User: The target is a MaoC family dehydratase from bacteria.
Target sequence: MSENTPKTFADIDIGDDIGPVIQTVTSEIVQHYADVVRIGDRRFIDPGVAREKGFTQPIVPGPLSATLLSKLLIDHFPGWRLQTFQVSFRTPVRHGDTLNFWGNVTEKSGDEATHTAAIHCDVIVENQTGDRVIVGTATLGPRGQVSQ
Starting binder, a minibinder: MSLWEELKKLVDESFEKSKGAEVEVLSPSEIPDPDADAYLSITRDEDGFVVKINYRLGNLSPEEAIRHAIFIYLRARA

Predicted starting complex, target first:
Amino acid sequence: MSENTPKTFADIDIGDDIGPVIQTVTSEIVQHYADVVRIGDRRFIDPGVAREKGFTQPIVPGPLSATLLSKLLIDHFPGWRLQTFQVSFRTPVRHGDTLNFWGNVTEKSGDEATHTAAIHCDVIVENQTGDRVIVGTATLGPRGQVSQ
Amino acid sequence: MSLWEELKKLVDESFEKSKGAEVEVLSPSEIPDPDADAYLSITRDEDGFVVKINYRLGNLSPEEAIRHAIFIYLRARA
């Protein structure tokens, strides 16, 4: 049995750990993200503008940190797709912060025979000083069709 | 074309298809986490995205909120 096989509903257990994944959020990543999603507020991406607004370091847009968290889920559950994604931003993230992305499976619902199978997860992002900068929940379902 | 340029093109294309997406700005009383500075909820259904944000993120235009949702879910696709 290959460990590269996509996880099945039967193989996923309540309490399963997701991650951890450690990533430093650099200004380069923020600039790329901002260009892709067309962020207009430069105080999040320009160190000079951030300093003019009273920050010692520019702040990472919350949704960028959220997208790194959604990537954790997708990488962990090949063959599944994100259905719901809900996050609370509790502490600002600064350029250069090192973030720990992790979570766990909290519930399984439905079944595959009726195409209602869903995996429920709690997810957390912690910074280098142990602050939980993001907390959230997500649900995933099996892909309804073969990816591209 | 670089990966980032490919992603930008895909987000722009998806945005044009998502102009009818619903963006709801939540009041403080509607935020389920009282300790949060900001909140983001995204649900994808057959008609597109429903994005709920608190007003503390209210400097985001509806277009920006939709693009964030697309990018989050774009990385969720194979």
Every structure and every verdict here is computed: a model's interface score, not a lab assay, decides how a mutation fares. The first round pairs L40V with F71H. What did the old residues do?

Expert: Leu40, mid-strand in the binder, pairs backbone to backbone with the target's Val87 and packs on its Val87 and Phe89. Phe71, in the second helix, fills a pocket of the target's Tyr33, Val36, Val37 and Thr67. With both mutations, the binder is much less likely to bind, by the model. The predicted pose is too uncertain to read new contacts. Histidine's polarity may suit that greasy pocket poorly, but the two changes can't be separated.

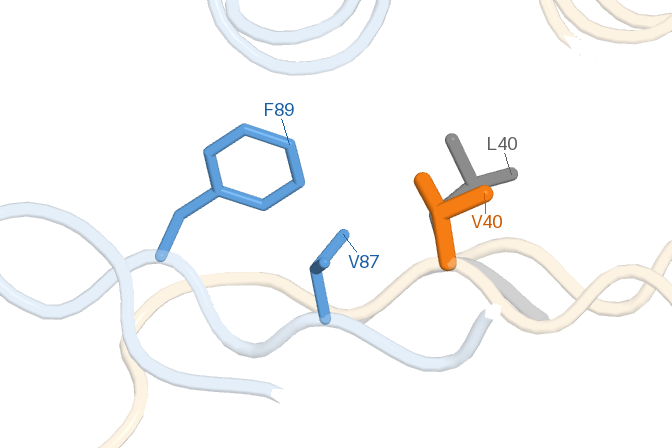
L40V in the binder, with the old side chain gray, the new one orange, and the target's Val87 and Phe89 blue. The close-ups each come from a single predicted structure, whose polar contacts are dashed; the discussion ignores those that don't recur across predictions.

User: Next, still from the starting design, I72E and R77A. Ile72 is in the second helix, and Arg77 near its end.

Expert: Ile72 packs on the target's Thr67 and Phe85, while its backbone hydrogen-bonds to Ser70. Arg77 only grazes the target's Arg143. This pair is expected to reduce affinity severely. Glu72 finds Pro63, Ala66 and a hydrogen bond to Thr67, but loses Phe85 and Ser70; elsewhere, the binder's Lys8 loses its salt bridge to the target's Asp35. A likely reason is that a charged side chain sits badly on a largely nonpolar patch.

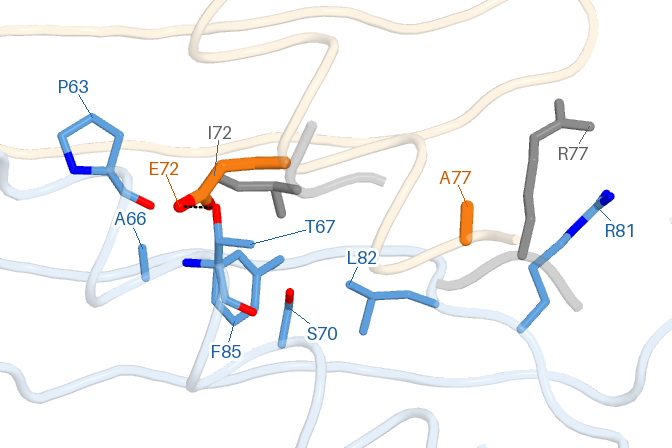
I72E and R77A in the binder, near the target's Thr67, Ser70, Phe85 and Arg81.

User: And A38I with L40P, both in the strand?

Expert: Ala38 pairs through its backbone with the target's Phe89 and packs on it; Leu40 does the same job at Val87, also touching Phe89. The model rates the double mutant much less likely to bind, and gives no trustworthy placement for either new residue. Proline lacks the backbone N–H that strands use for pairing, which may be part of the trouble, though A38I came along with it.

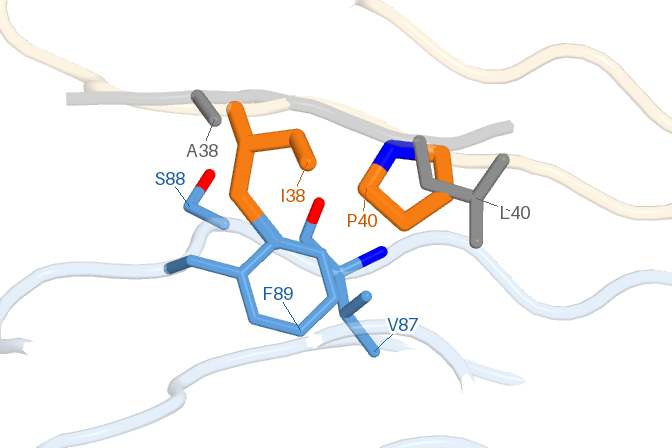
A38I and L40P in the binder strand, beside the target's Val87, Ser88 and Phe89.

User: Now R44P and F71L. Arg44 is at the far end of that strand.

Expert: Arg44 pairs backbone to backbone with the target's Gln83, with its positive charge close to the target's Arg81. Phe71 is the pocket residue from the first round. Together the mutations are expected to reduce affinity. Pro44 touches Thr84 but loses the pairing with Gln83, and Leu71 keeps only Val37 of the four pocket contacts. Leucine probably fills the space less fully than a flat aromatic ring, but R44P could be equally to blame.

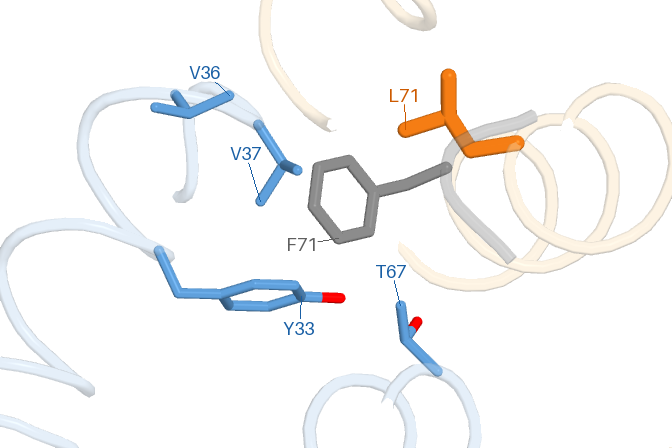
F71L in the binder, at the target's Tyr33, Val36, Val37 and Thr67.

User: What about Y39N plus R67K?

Expert: Tyr39, in the strand, packs on the target's Val87. Arg67, in the second helix, lies against the target's Val37 and Arg38, despite sharing Arg38's positive charge. By the model, the new version is far less likely to bind, and its pose is too unsure to show what replaces those contacts. Asparagine is smaller and more polar than tyrosine, so lost packing is a fair guess; R67K at least keeps the charge.

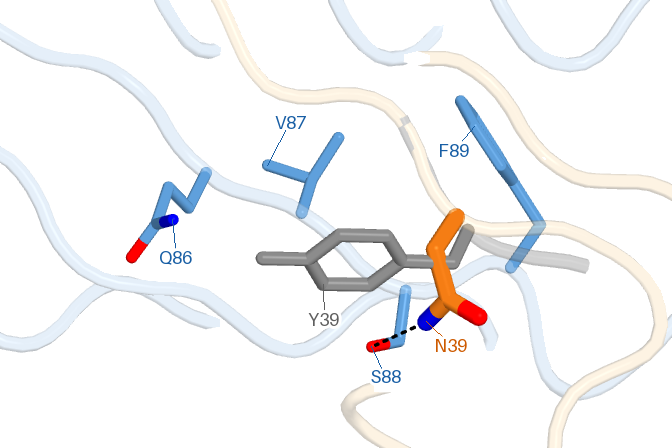
Y39N in the binder, near the target's Gln86, Val87, Ser88 and Phe89.

User: The next round takes D37E, at the start of the strand, and R75Y, late in the second helix.

Expert: Asp37 pairs through its backbone with the target's Phe89, and Arg75 holds its positive charge near the target's Lys71. This combination is expected to enhance affinity greatly, so both mutations are carried forward in the current lead. Glu37 keeps the backbone pairing, while Tyr75 packs on Thr67 and Lys71. Swapping a like-charge clash for an aromatic surface is the likeliest gain, though D37E was never tested apart from it.

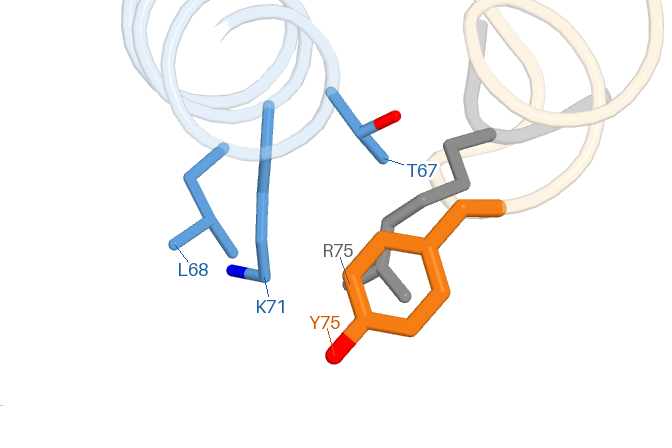
R75Y in the binder, against the target's Thr67, Leu68 and Lys71.

User: On that lead, Y39W and I72V?

Expert: In the current lead, Tyr39 touches the target's Gln86, Val87 and Ser88. Ile72 packs on Ala66, Thr67 and Phe85, and its backbone bonds to Ser70. The model now calls binding much less likely, so the lead stays. Trp39 loses Val87, and Val72 retains only Thr67, with the Ser70 bond gone. Valine's shorter side chain may leave a gap, but the bulkier tryptophan isn't cleared.

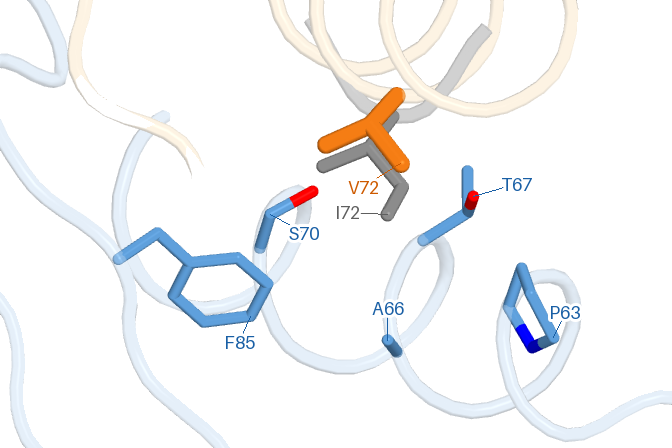
I72V in the binder, near the target's Ala66, Thr67, Ser70 and Phe85.

User: Then D12N in the first helix, with A38P in the strand.

Expert: Asp12 forms a salt bridge with the target's Arg38, and Ala38 pairs with Phe89 as before. Predicted affinity falls sharply against the current lead. Asn12 still hydrogen-bonds to Arg38, and Pro38 even keeps its backbone bond and packing at Phe89. Losing the negative charge opposite Arg38 could weaken the attraction, but the contacts don't account for so large a drop.

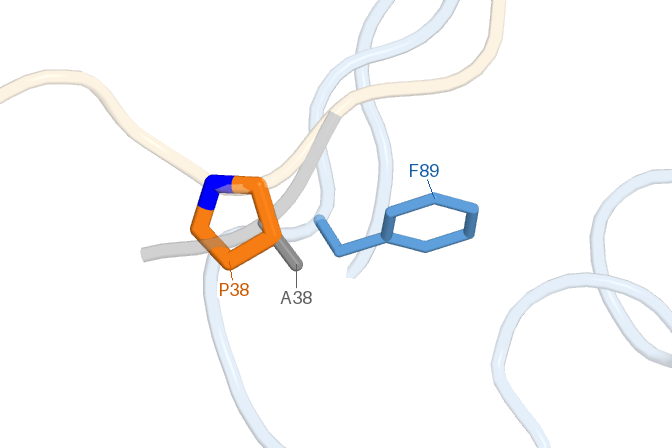
A38P in the binder, at the target's Phe89.

User: Does D33E combined with I72V do anything different?

Expert: Asp33, in the loop before the strand, hydrogen-bonds to the target's Ser88 and makes a salt bridge with Arg90. Ile72 has the contacts described above. The result is again much less likely to bind than the current lead, by the model. Glu33 preserves all of Asp33's contacts, whereas Val72 is once more left with Thr67 alone. That makes the shorter valine the likelier culprit, without proving it.

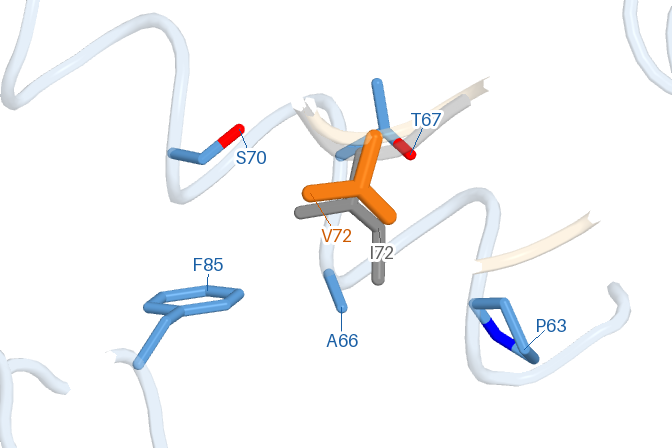
I72V in the binder, now alongside D33E, with the target's Pro63, Thr67, Ser70 and Phe85.

User: Try E37L and D45Q.

Expert: Glu37 bonds to Phe89 through its backbone; Asp45, in the loop after the strand, lies at the edge of the target's Arg81. Against the current lead, the pair is expected to reduce affinity by a wide margin. Leu37 keeps the backbone bond and adds packing on Arg90 and Pro92, while Gln45 has no steady contact. Both mutations remove negative charge from a side of the target rich in arginine, which may outweigh the extra packing.

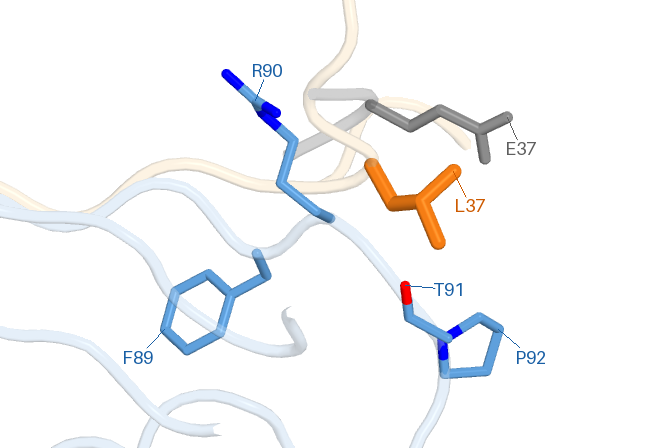
E37L in the binder, near the target's Phe89, Arg90, Thr91 and Pro92.

User: And D35T with E46D, in the loops on either side of the strand?

Expert: Asp35 packs on the target's Arg90, and Glu46 brushes Arg81, Val146 and Ser147. The model sees a much poorer binder than the current lead. Thr35 has only slight contact with Arg90, and Asp46 no longer reaches Ser147. Arg44 also loses its side-chain hydrogen bond to the backbone of the target's Leu82. The weaker hold on Arg90 may matter, but the cause is unresolved.

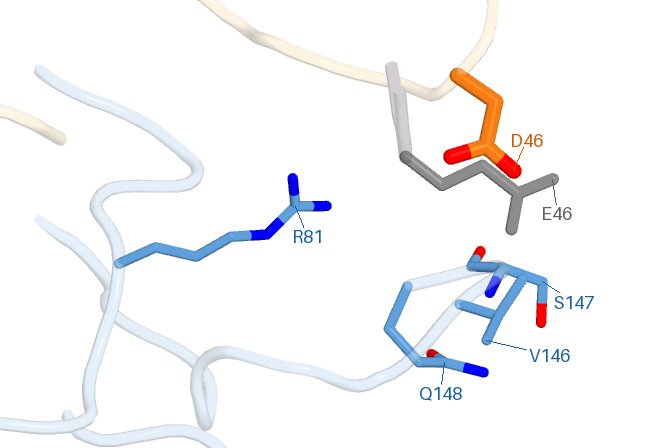
E46D in the binder, near the target's Arg81, Val146 and Ser147.

User: Back to the second helix: Y73L and R77Q.

Expert: Tyr73 packs on the target's Leu82, while Arg77 stays at the margin of Arg143. The model makes this version less likely to bind than the current lead. Leu73 scarcely meets Leu82, and Gln77 remains marginal. The smaller, non-aromatic side chain at 73 probably gives up useful surface, though R77Q was changed too.

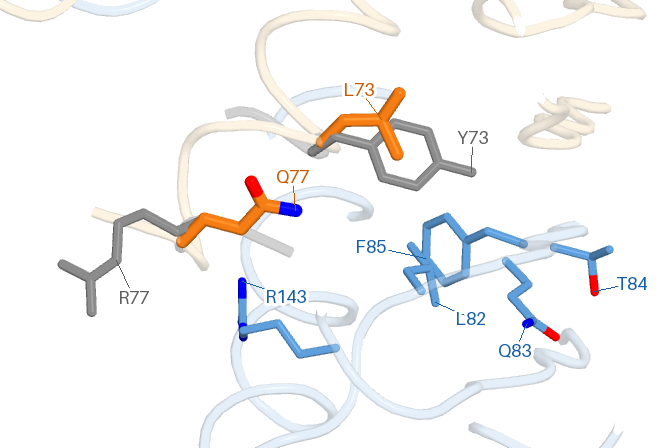
Y73L and R77Q in the binder, by the target's Leu82, Gln83, Phe85 and Arg143.

User: How does L57A fare with F71Y?

Expert: Leu57, in the loop before the second helix, packs on the target's Pro63 and Phe89; Phe71 still fills its pocket. Expected affinity drops steeply. Ala57 gives up both contacts, although its backbone bonds to the target's Arg43. Tyr71 touches all four pocket residues, yet the binder's Lys8 loses its salt bridge to Asp35. Tyrosine's added hydroxyl may be unwelcome in a greasy pocket, but L57A could also contribute.

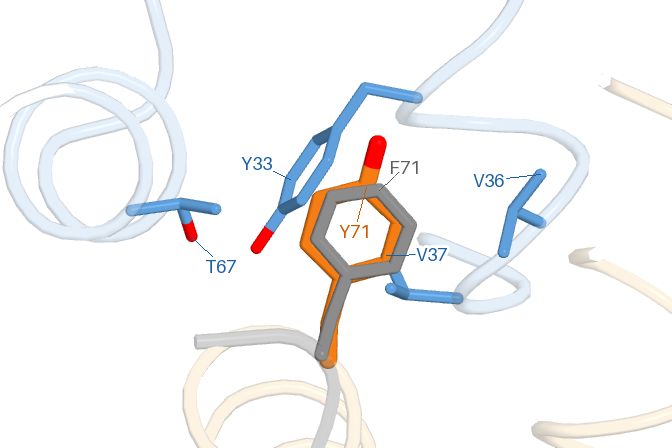
F71Y in the binder, at the target's Tyr33, Val36, Val37 and Thr67.

User: Now L57T, with R77E.

Expert: Here Leu57 again gives up its place on Pro63 and Phe89, and Arg77 its loose position by the target's Arg143. Predicted binding is essentially unchanged, so the current lead stands. Thr57 just reaches Pro63, while Glu77 packs on Arg143 and forms a salt bridge with it. That new attraction of opposite charges may offset the lost packing.

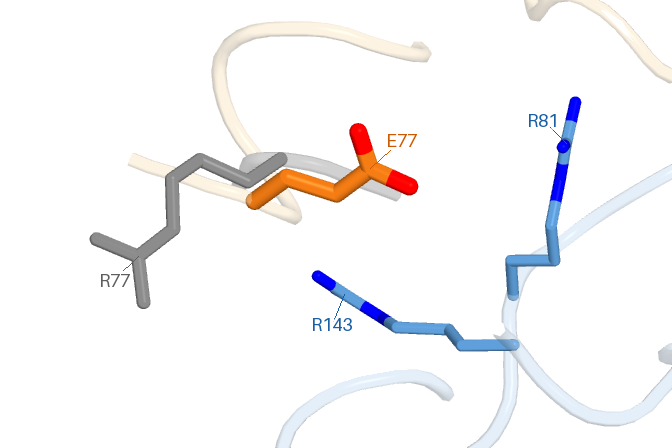
R77E in the binder, near the target's Arg81 and Arg143.

User: D12E and L40T?

Expert: Asp12 holds its salt bridge to the target's Arg38; Leu40 pairs with Val87 and packs on Phe89. The double mutant is expected to reduce affinity relative to the current lead. Yet Glu12 keeps the salt bridge, and Thr40 keeps the backbone pairing and touches both Val87 and Phe89. The contacts offer no clear explanation.

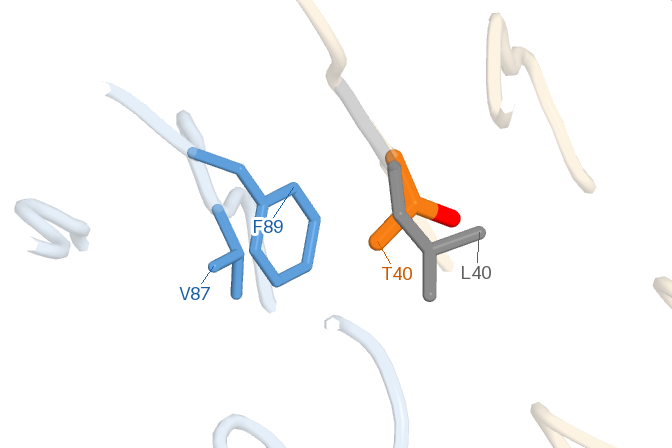
L40T in the binder, beside the target's Val87 and Phe89.

User: Next come D35N and R44Y.

Expert: Asp35 packs on the target's Arg90. Arg44 sits near the like-charged Arg81, with its side chain hydrogen-bonded to the backbone of Leu82. Together these mutations are more likely to bind, by the model, and both join the current lead. Asn35 still packs on Arg90; Tyr44 packs on Leu82 and pairs through its backbone with Gln83. Removing the repulsion from Arg81 while adding an aromatic surface is a plausible reason, though D35N isn't isolated.

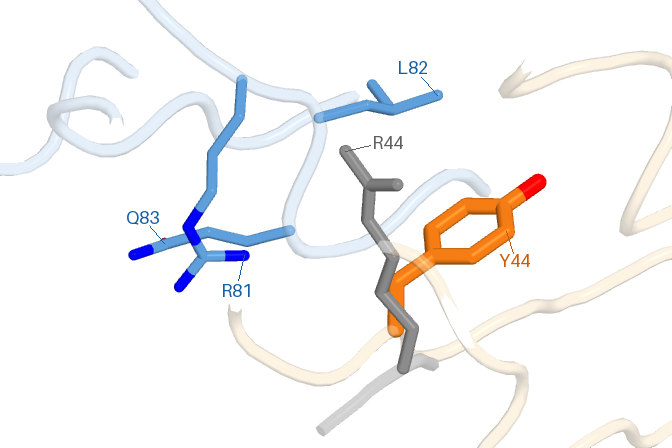
R44Y in the binder, near the target's Arg81, Leu82 and Gln83.

User: On this newer lead, A38E with L40T?

Expert: Ala38 pairs with and packs on the target's Phe89, and Leu40 pairs with Val87 while packing on Val87 and Phe89. The model expects no real change in affinity, and neither mutation is carried forward. Glu38 and Thr40 keep all those contacts, although the binder's His68 loses Val37. Preserved backbone pairing may be why the strand tolerates both.

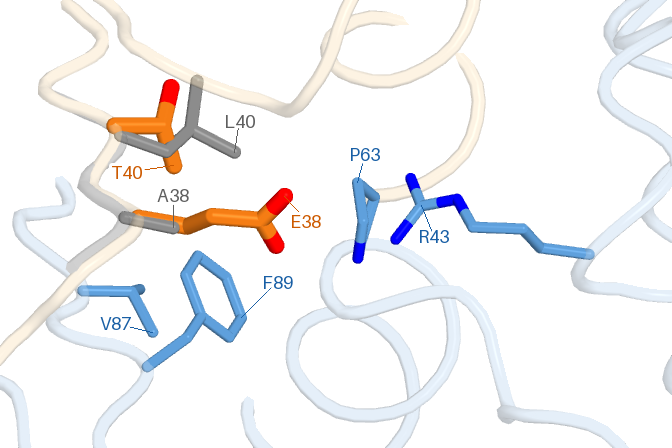
A38E and L40T in the binder, near the target's Arg43, Pro63, Val87 and Phe89.

User: Which design is best overall?

Expert: The lead carrying D35N, D37E, R44Y and R75Y, which the model rates far more likely to bind than the starting design.
Best design: MSLWEELKKLVDESFEKSKGAEVEVLSPSEIPDPNAEAYLSITYDEDGFVVKINYRLGNLSPEEAIRHAIFIYLYARA

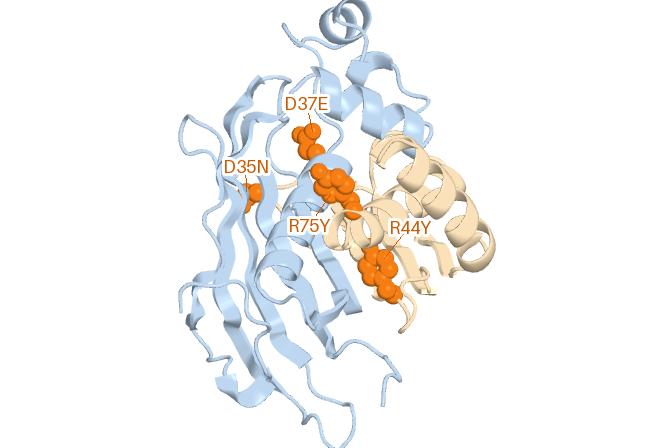
The whole final complex, with the target pale blue, the binder pale orange, and the side chains that differ from the start shown as orange spheres.

User: So what does this target want from a binder?

Expert: The predictions favor a strand that pairs with the target's own edge, from Gln83 to Phe89, through binder positions 37, 38, 40, 42 and 44. Side chains at 38 and 40 seem negotiable, but every round that put proline in this strand did worse.

The second helix needs greasy, well-fitted side chains. Phe71 is best left alone: histidine, leucine and tyrosine all came in losing pairs. Ile72 looks similar, with glutamate and valine both faring badly. Tyrosine is favored at 73 and 75, and also at 44 in the strand.

Charge should complement the target: negative at 12 and 33, facing Arg38 and Arg90, and positive at Lys8, facing Asp35. Avoid positive charge at 75, near Lys71, and at 44, near Arg81. At 37, glutamate is favored over leucine; at 35, asparagine works in the best design.

Since every round changed two residues, these are leanings of the model, not isolated effects, and whether the design truly binds is unknown.